A binder for this site on the polymerase nucleotidyl transferase domain-containing protein from Flexistipes has to cover two kinds of chemistry at once. Lysines and arginines crowd a helix and the loop before it, yet among them lie an exposed phenylalanine and small nonpolar residues, with a strand edge nearby. The task is to accommodate the charges while covering the oily surface between them.

The target sequence, possibly a single domain of the protein, is: MAAVKKGHTKKQMLEYLRELKPELKRLYGINEIAVFGSFVRDNEPEYNDIDIIIIDMDRKNGFLIAKAKRYLMEKLNTDVDIGFYSAMNPYIKKNIREDIIHV

The starting design, a helical minibinder of 90 residues, is: MMTYKESFKKYSKGLSKEDAKDMKLFLEMIEKAISKMSKKEKKALEKWFQFFHLMYVKGYSEEEIEKYLGIPYEEVEDILNKIYEKARNQ

All structures and binding outcomes here come from computation, and none has been measured. Each step makes replacements in the parent, the best binder so far, and is judged against it.

The first step changes glutamate 18 to tryptophan, phenylalanine 52 to tyrosine and arginine 88 to tyrosine. Binder Glu18 and Arg88 form salt bridges with target Arg70 and Asp81, respectively, while Phe52 rests on target Phe63. The variant ranks far lower and cannot be placed reliably on the target. Removing charged partners at both ends of the site may be responsible, though the replacements cannot be judged separately.

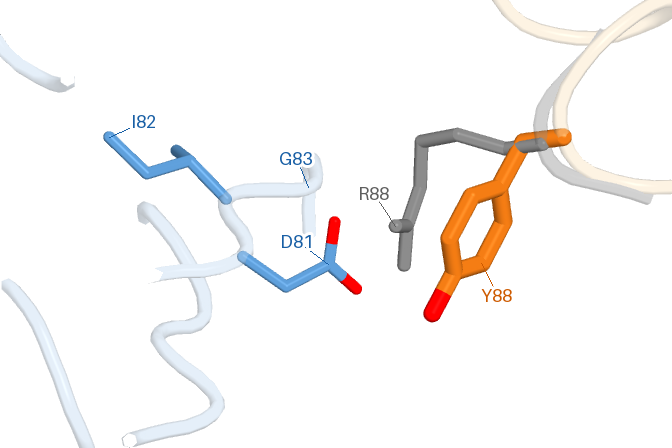
Arginine 88 to tyrosine, overlaid on the parent's pose near target Asp81, Ile82 and Gly83, with the old side chain gray, the new one orange and target residues blue. Dashes in these pictures mark polar contacts in a single prediction; the text counts only contacts that most of the models share.

Next comes leucine 25 to asparagine, in the binder's second helix, where the leucine lies against target Ala66, Lys69 and Arg70. The result is a large predicted loss, with no dependable binding geometry. A polar amide is probably a poor match for alanine's methyl group and the hydrocarbon stems of the basic residues.

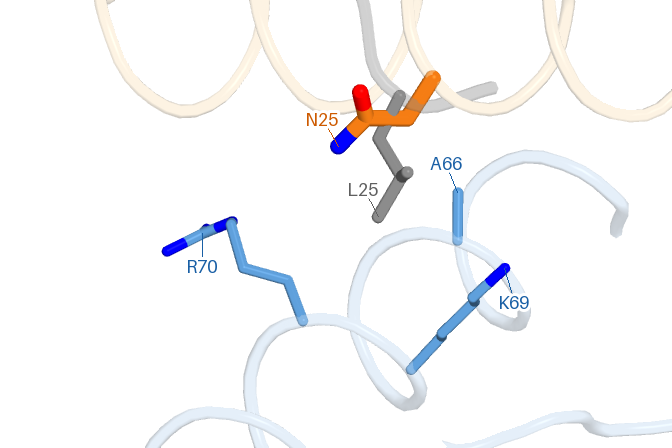
Leucine 25 to asparagine, beside target Ala66, Lys69 and Arg70.

The third step combines aspartate 22 to leucine, phenylalanine 26 to tyrosine and tyrosine 73 to phenylalanine. Binder Asp22 pairs with target Lys67 and Arg70, Phe26 covers target Gly62, and Tyr73 leans on target Arg59. Together they are predicted to diminish binding sharply, leaving the pose uncertain. Leucine cannot supply the aspartate's charge, which is one possible cause.

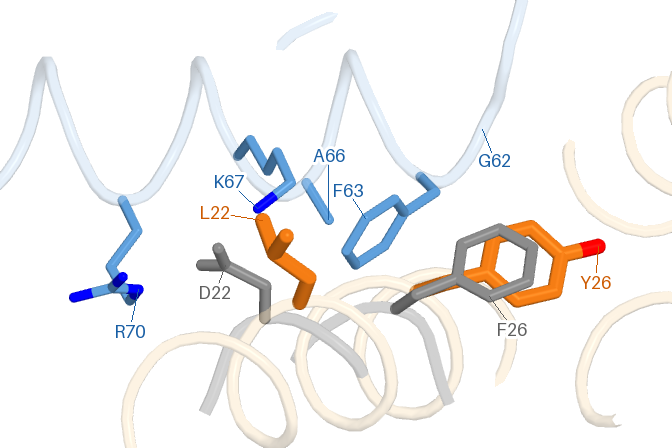
Aspartate 22 to leucine and phenylalanine 26 to tyrosine, overlaid on the parent's pose near target Gly62, Phe63, Lys67 and Arg70.

Leucine 25 to alanine shortens the side chain that spans target Ala66, Lys69 and Arg70. This ranks far lower, and no convincing complex emerges. Since alanine is nonpolar and favors helices, the likely problem is too little bulk to reach the target.

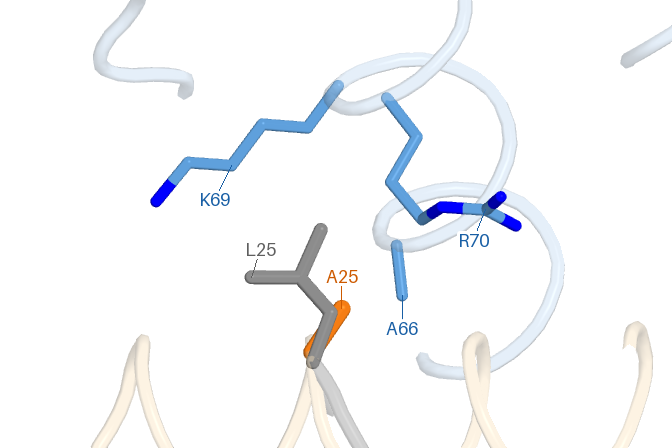
Leucine 25 to alanine, with target Ala66, Lys69 and Arg70.

The fifth step makes phenylalanine 26 to proline, phenylalanine 52 to tyrosine and asparagine 81 to lysine. The old residues touch target Gly62, Phe63 and Lys60, in that order. A large predicted loss follows, without a settled pose. Proline could distort the binder's helix, and the new lysine could repel target Lys60.

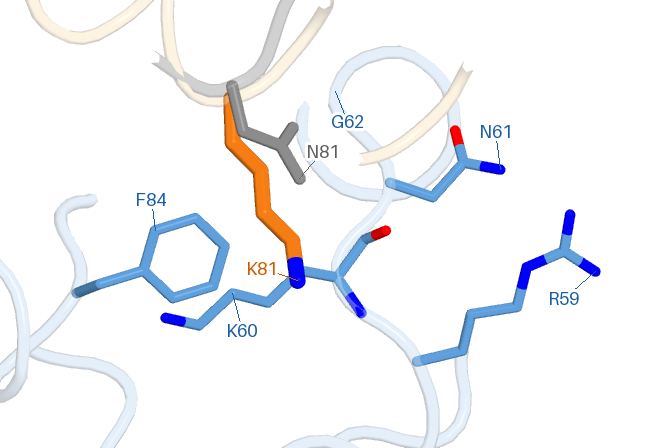
Asparagine 81 to lysine, overlaid on the parent's pose near target Arg59, Lys60, Asn61 and Phe84.

Phenylalanine 52 to leucine, tyrosine 56 to phenylalanine and glutamate 62 to aspartate come next. Both aromatic residues contact target Phe63, and binder Glu62 pairs with target Arg59. The variant ranks about level with the parent, which is retained. Each new residue keeps its predecessor's partner, although binder Lys21 stops resting on target Arg70. Preserving nonpolar character and charge seems sufficient here.

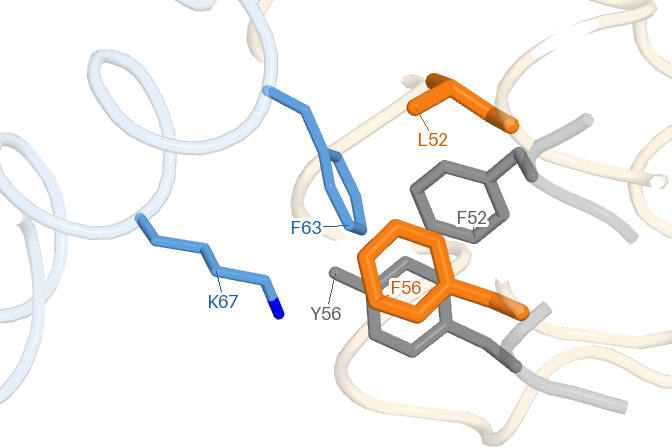
Tyrosine 56 to phenylalanine and phenylalanine 52 to leucine, near target Phe63 and Lys67.

In the seventh step, phenylalanine 26 to glutamate replaces the ring over target Gly62. Predicted binding falls steeply, and the binder has no reliable placement. Glycine offers no side chain to pair with, so a carboxylate here would probably shed water without compensation.

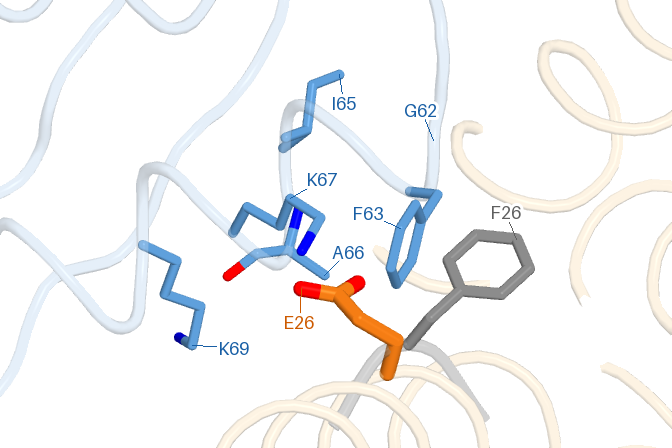
Phenylalanine 26 to glutamate, overlaid on the parent's pose near target Gly62, Phe63, Ile65 and Ala66.

Glutamate 18 to alanine alters a residue that forms a salt bridge with target Arg70. It ranks lower. The alanine only grazes the arginine, which suggests that the ion pair contributes, though the complex can still be modelled without it.

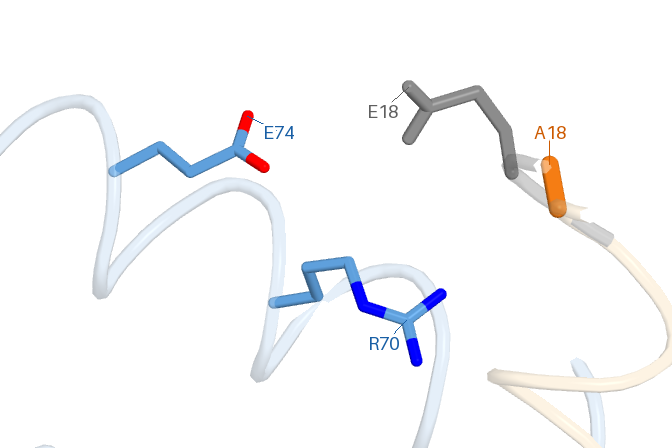
Glutamate 18 to alanine, near target Arg70 and Glu74.

The ninth step, leucine 25 to lysine, returns to the contact with target Ala66, Lys69 and Arg70. The predicted loss is large and the pose unresolved. Lysine has a hydrocarbon stem, but its positive tip is presumably unwelcome among basic neighbors.

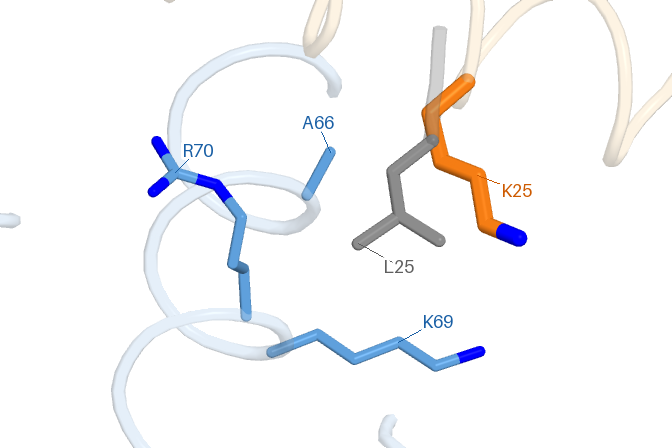
Leucine 25 to lysine, facing target Ala66, Lys69 and Arg70.

Aspartate 22 to glutamate lengthens the acid that sits against target Phe63 and bridges Lys67 and Arg70. This is predicted to diminish binding greatly, and no trustworthy pose results. The charge is unchanged, so the position seems to depend on exactly where the carboxylate sits.

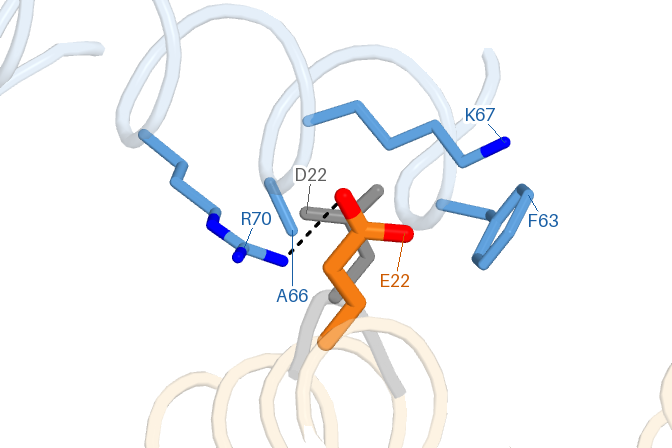
Aspartate 22 to glutamate, among target Phe63, Ala66, Lys67 and Arg70.

The eleventh step is asparagine 81 to isoleucine, in the binder's fifth helix, where the asparagine touches target Lys60. It ranks higher and becomes the parent. The isoleucine meets target Phe84, and binder Asp78 gains a salt bridge with target Lys60. A branched hydrocarbon probably suits the aromatic ring better than an amide does.

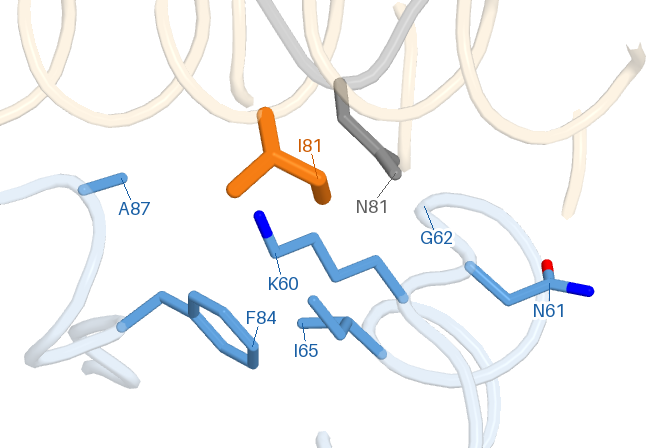
Asparagine 81 to isoleucine, near target Lys60, Asn61, Ile65 and Phe84.

Leucine 25 to glutamine is then tried on this parent, at the patch formed by target Ala66, Lys69 and Arg70. The variant ranks far lower. Glutamine contacts only Ala66, suggesting that similar size cannot substitute for leucine's branched, nonpolar end.

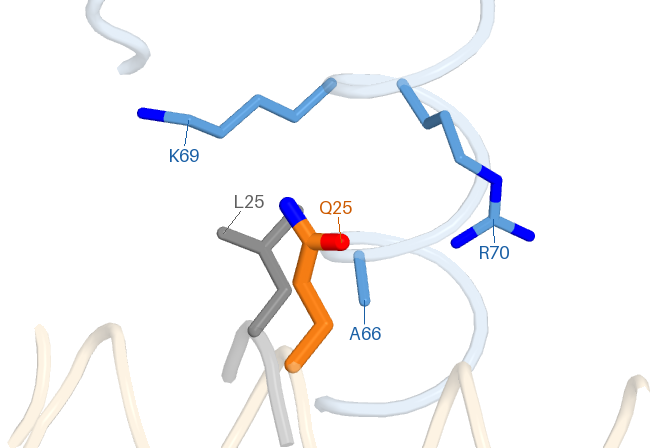
Leucine 25 to glutamine, alongside target Ala66, Lys69 and Arg70.

The thirteenth step joins lysine 17 to glutamate, glutamate 18 to aspartate and glutamate 77 to asparagine. Binder Lys17 has no lasting target contact, and Glu18 pairs with target Arg70. Binder Glu77 lies against target Lys60 and Asn61 and hydrogen bonds to the Gly62 backbone. The set brings a predicted gain and is carried forward.

Binder Glu17 still has no steady partner, but Asp18 keeps the salt bridge and adds packing and a backbone hydrogen bond with target Arg70. Binder Asn77 bonds to the backbone of both target Lys60 and Gly62, and Ile81 settles against the same loop, while the Asp78 salt bridge disappears. The shorter side chains may allow a closer fit, but no replacement can be credited alone.

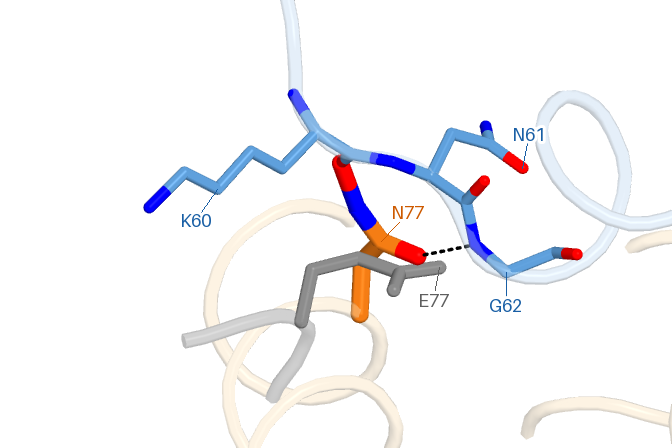
Glutamate 77 to asparagine, beside target Lys60, Asn61 and Gly62.

Aspartate 22 to glutamine, isoleucine 81 to methionine and tyrosine 84 to phenylalanine follow. Binder Asp22 bridges target Lys67 and Arg70, Ile81 touches target Lys60, Asn61 and Phe84, and Tyr84 hydrogen bonds to the backbone of target Ile82. The predicted loss is severe, with no credible placement. Removing the aspartate's charge and the tyrosine's hydroxyl could each contribute.

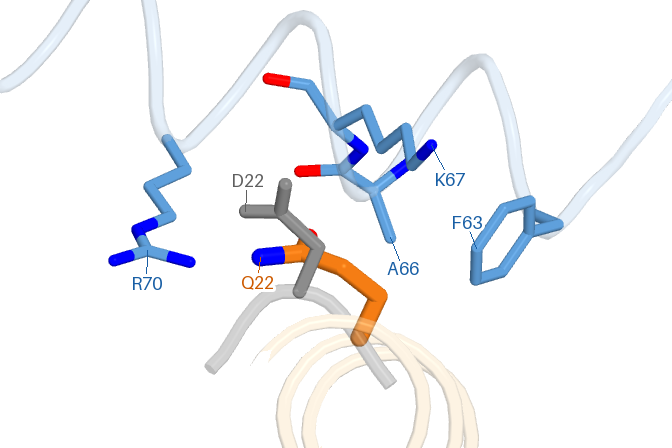
Aspartate 22 to glutamine, near target Phe63, Ala66, Lys67 and Arg70.

The fifteenth step makes aspartate 18 to leucine, methionine 29 to glutamate and tyrosine 84 to histidine. Binder Asp18 engages target Arg70, Met29 covers target Ala66 and Lys69, and Tyr84 meets target Ile82 and Phe84. The combination ranks far lower. Leu18 keeps only packing against the arginine, Glu29 pairs with Lys69 but leaves Ala66, and His84 scarcely reaches Ile82. Newly formed ion pairs, including binder Asp78 with target Lys60, apparently cannot offset what is surrendered.

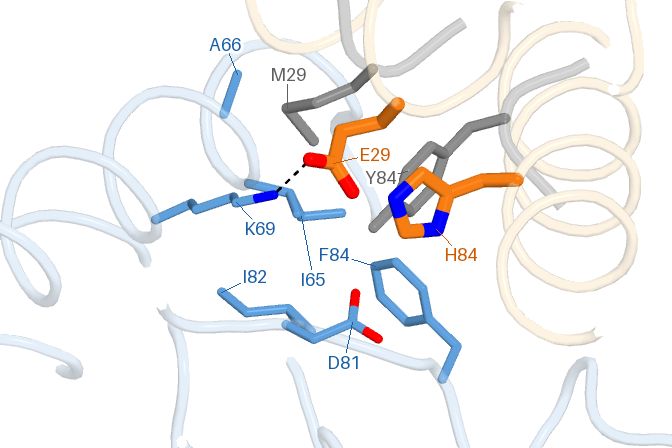
Methionine 29 to glutamate and tyrosine 84 to histidine, with target Ala66, Lys69, Ile82 and Phe84.

Next are leucine 25 to lysine, phenylalanine 52 to isoleucine and tyrosine 73 to arginine. Binder Leu25 spans target Ala66, Lys69 and Arg70, Phe52 touches target Phe63, and Tyr73 rests on target Arg59 while hydrogen bonding to Asn61. They are predicted to diminish binding heavily. Lys25 loses Arg70, Ile52 stays on Phe63, and Arg73 only brushes Asn61. The lysine is a likely cause, given its earlier result alone.

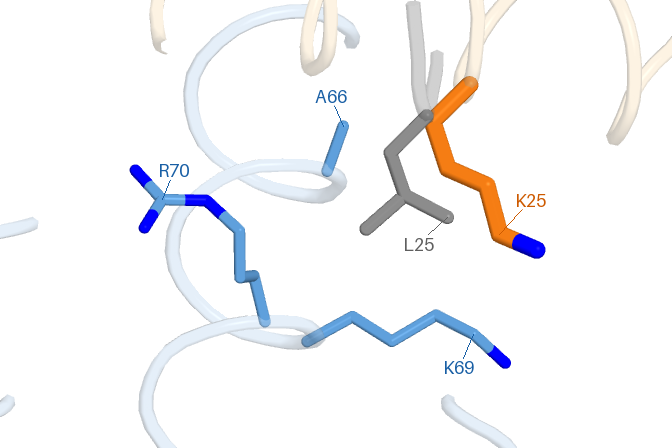
Leucine 25 to lysine, shown with target Ala66, Lys69 and Arg70.

The seventeenth step takes phenylalanine 52 to isoleucine by itself, changing a third-helix residue that contacts target Phe63. It is predicted to boost binding and becomes the parent, so the preceding combination masked a useful replacement. The isoleucine keeps the same partner. Elsewhere, binder Tyr84 packs against target Ile82 and Glu85 bonds to the backbone of target Phe84, while some contacts with target Lys60 and Asn61 lapse. The binder may seat slightly differently, but the contacts do not clearly explain the gain.

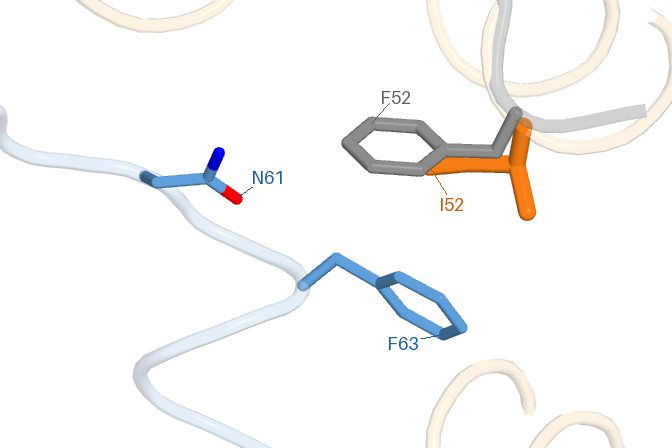
Phenylalanine 52 to isoleucine, next to target Asn61 and Phe63.

Aspartate 22 to proline again changes the partner of target Phe63, Lys67 and Arg70. It ranks far lower, and the model cannot settle on a complex. Proline removes the charge and a backbone hydrogen bond donor, so both ion pairing and the helix probably suffer.

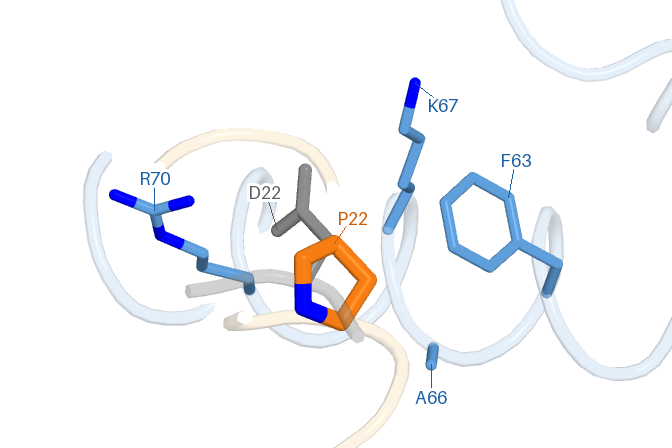
Aspartate 22 to proline, amid target Phe63, Ala66, Lys67 and Arg70.

The nineteenth step combines aspartate 18 to proline, tyrosine 73 to lysine and isoleucine 81 to valine. Binder Asp18 pairs with target Arg70, Tyr73 now only skims target Asn61 and Phe63, and Ile81 contacts target Lys60 and Phe84. The outcome is a predicted loss. Pro18 keeps the backbone hydrogen bond but no salt bridge, Lys73 hardly touches Asn61, and Val81 retains its partners. Binder Asn77 also loses its bond to target Gly62. The missing polar contacts are plausible causes, though none is isolated.

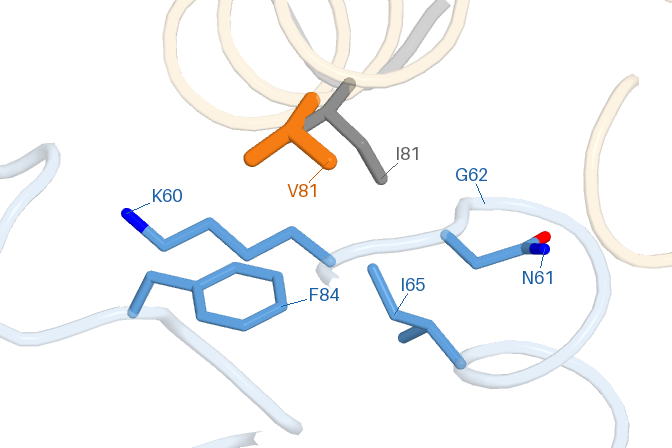
Isoleucine 81 to valine, near target Lys60, Asn61, Ile65 and Phe84.

The best design overall is therefore that of the seventeenth step, carrying Glu17, Asp18, Ile52, Asn77 and Ile81. It ranks far higher than the start, and its interface is predicted with confidence.

Its sequence is: MMTYKESFKKYSKGLSEDDAKDMKLFLEMIEKAISKMSKKEKKALEKWFQFIHLMYVKGYSEEEIEKYLGIPYEEVNDILIKIYEKARNQ

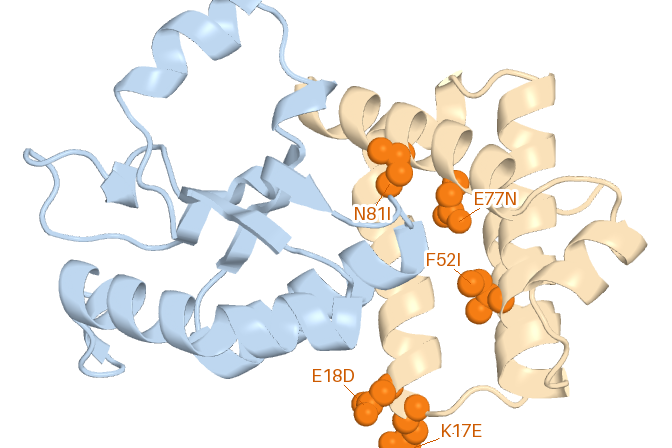
The final complex, with the target pale blue, the binder pale orange and side chains that differ from the start as orange spheres.

The predictions favor a binder whose second helix sets acids beside nonpolar side chains. Position 22 wants aspartate between target Lys67 and Arg70, and even glutamate is a poor substitute. Position 18 favors an acid facing target Arg70. Leucine at 25 and phenylalanine at 26 should remain over target Ala66 and Gly62, with Met29 extending that cover, although it was never changed alone.

Target Phe63 calls for nonpolar neighbors at binder positions 48, 52 and 56, with isoleucine preferred to phenylalanine at 52. In the fifth helix, isoleucine at 81 is favored against target Phe84. Binder Asn77, Tyr84, Glu85 and Arg88 supply modelled hydrogen bonds to the target backbone, but their individual worth is untested. The predictions argue against polar, charged or very small residues at 25, an acid at 26, and any change to the length or charge of the aspartate at 22.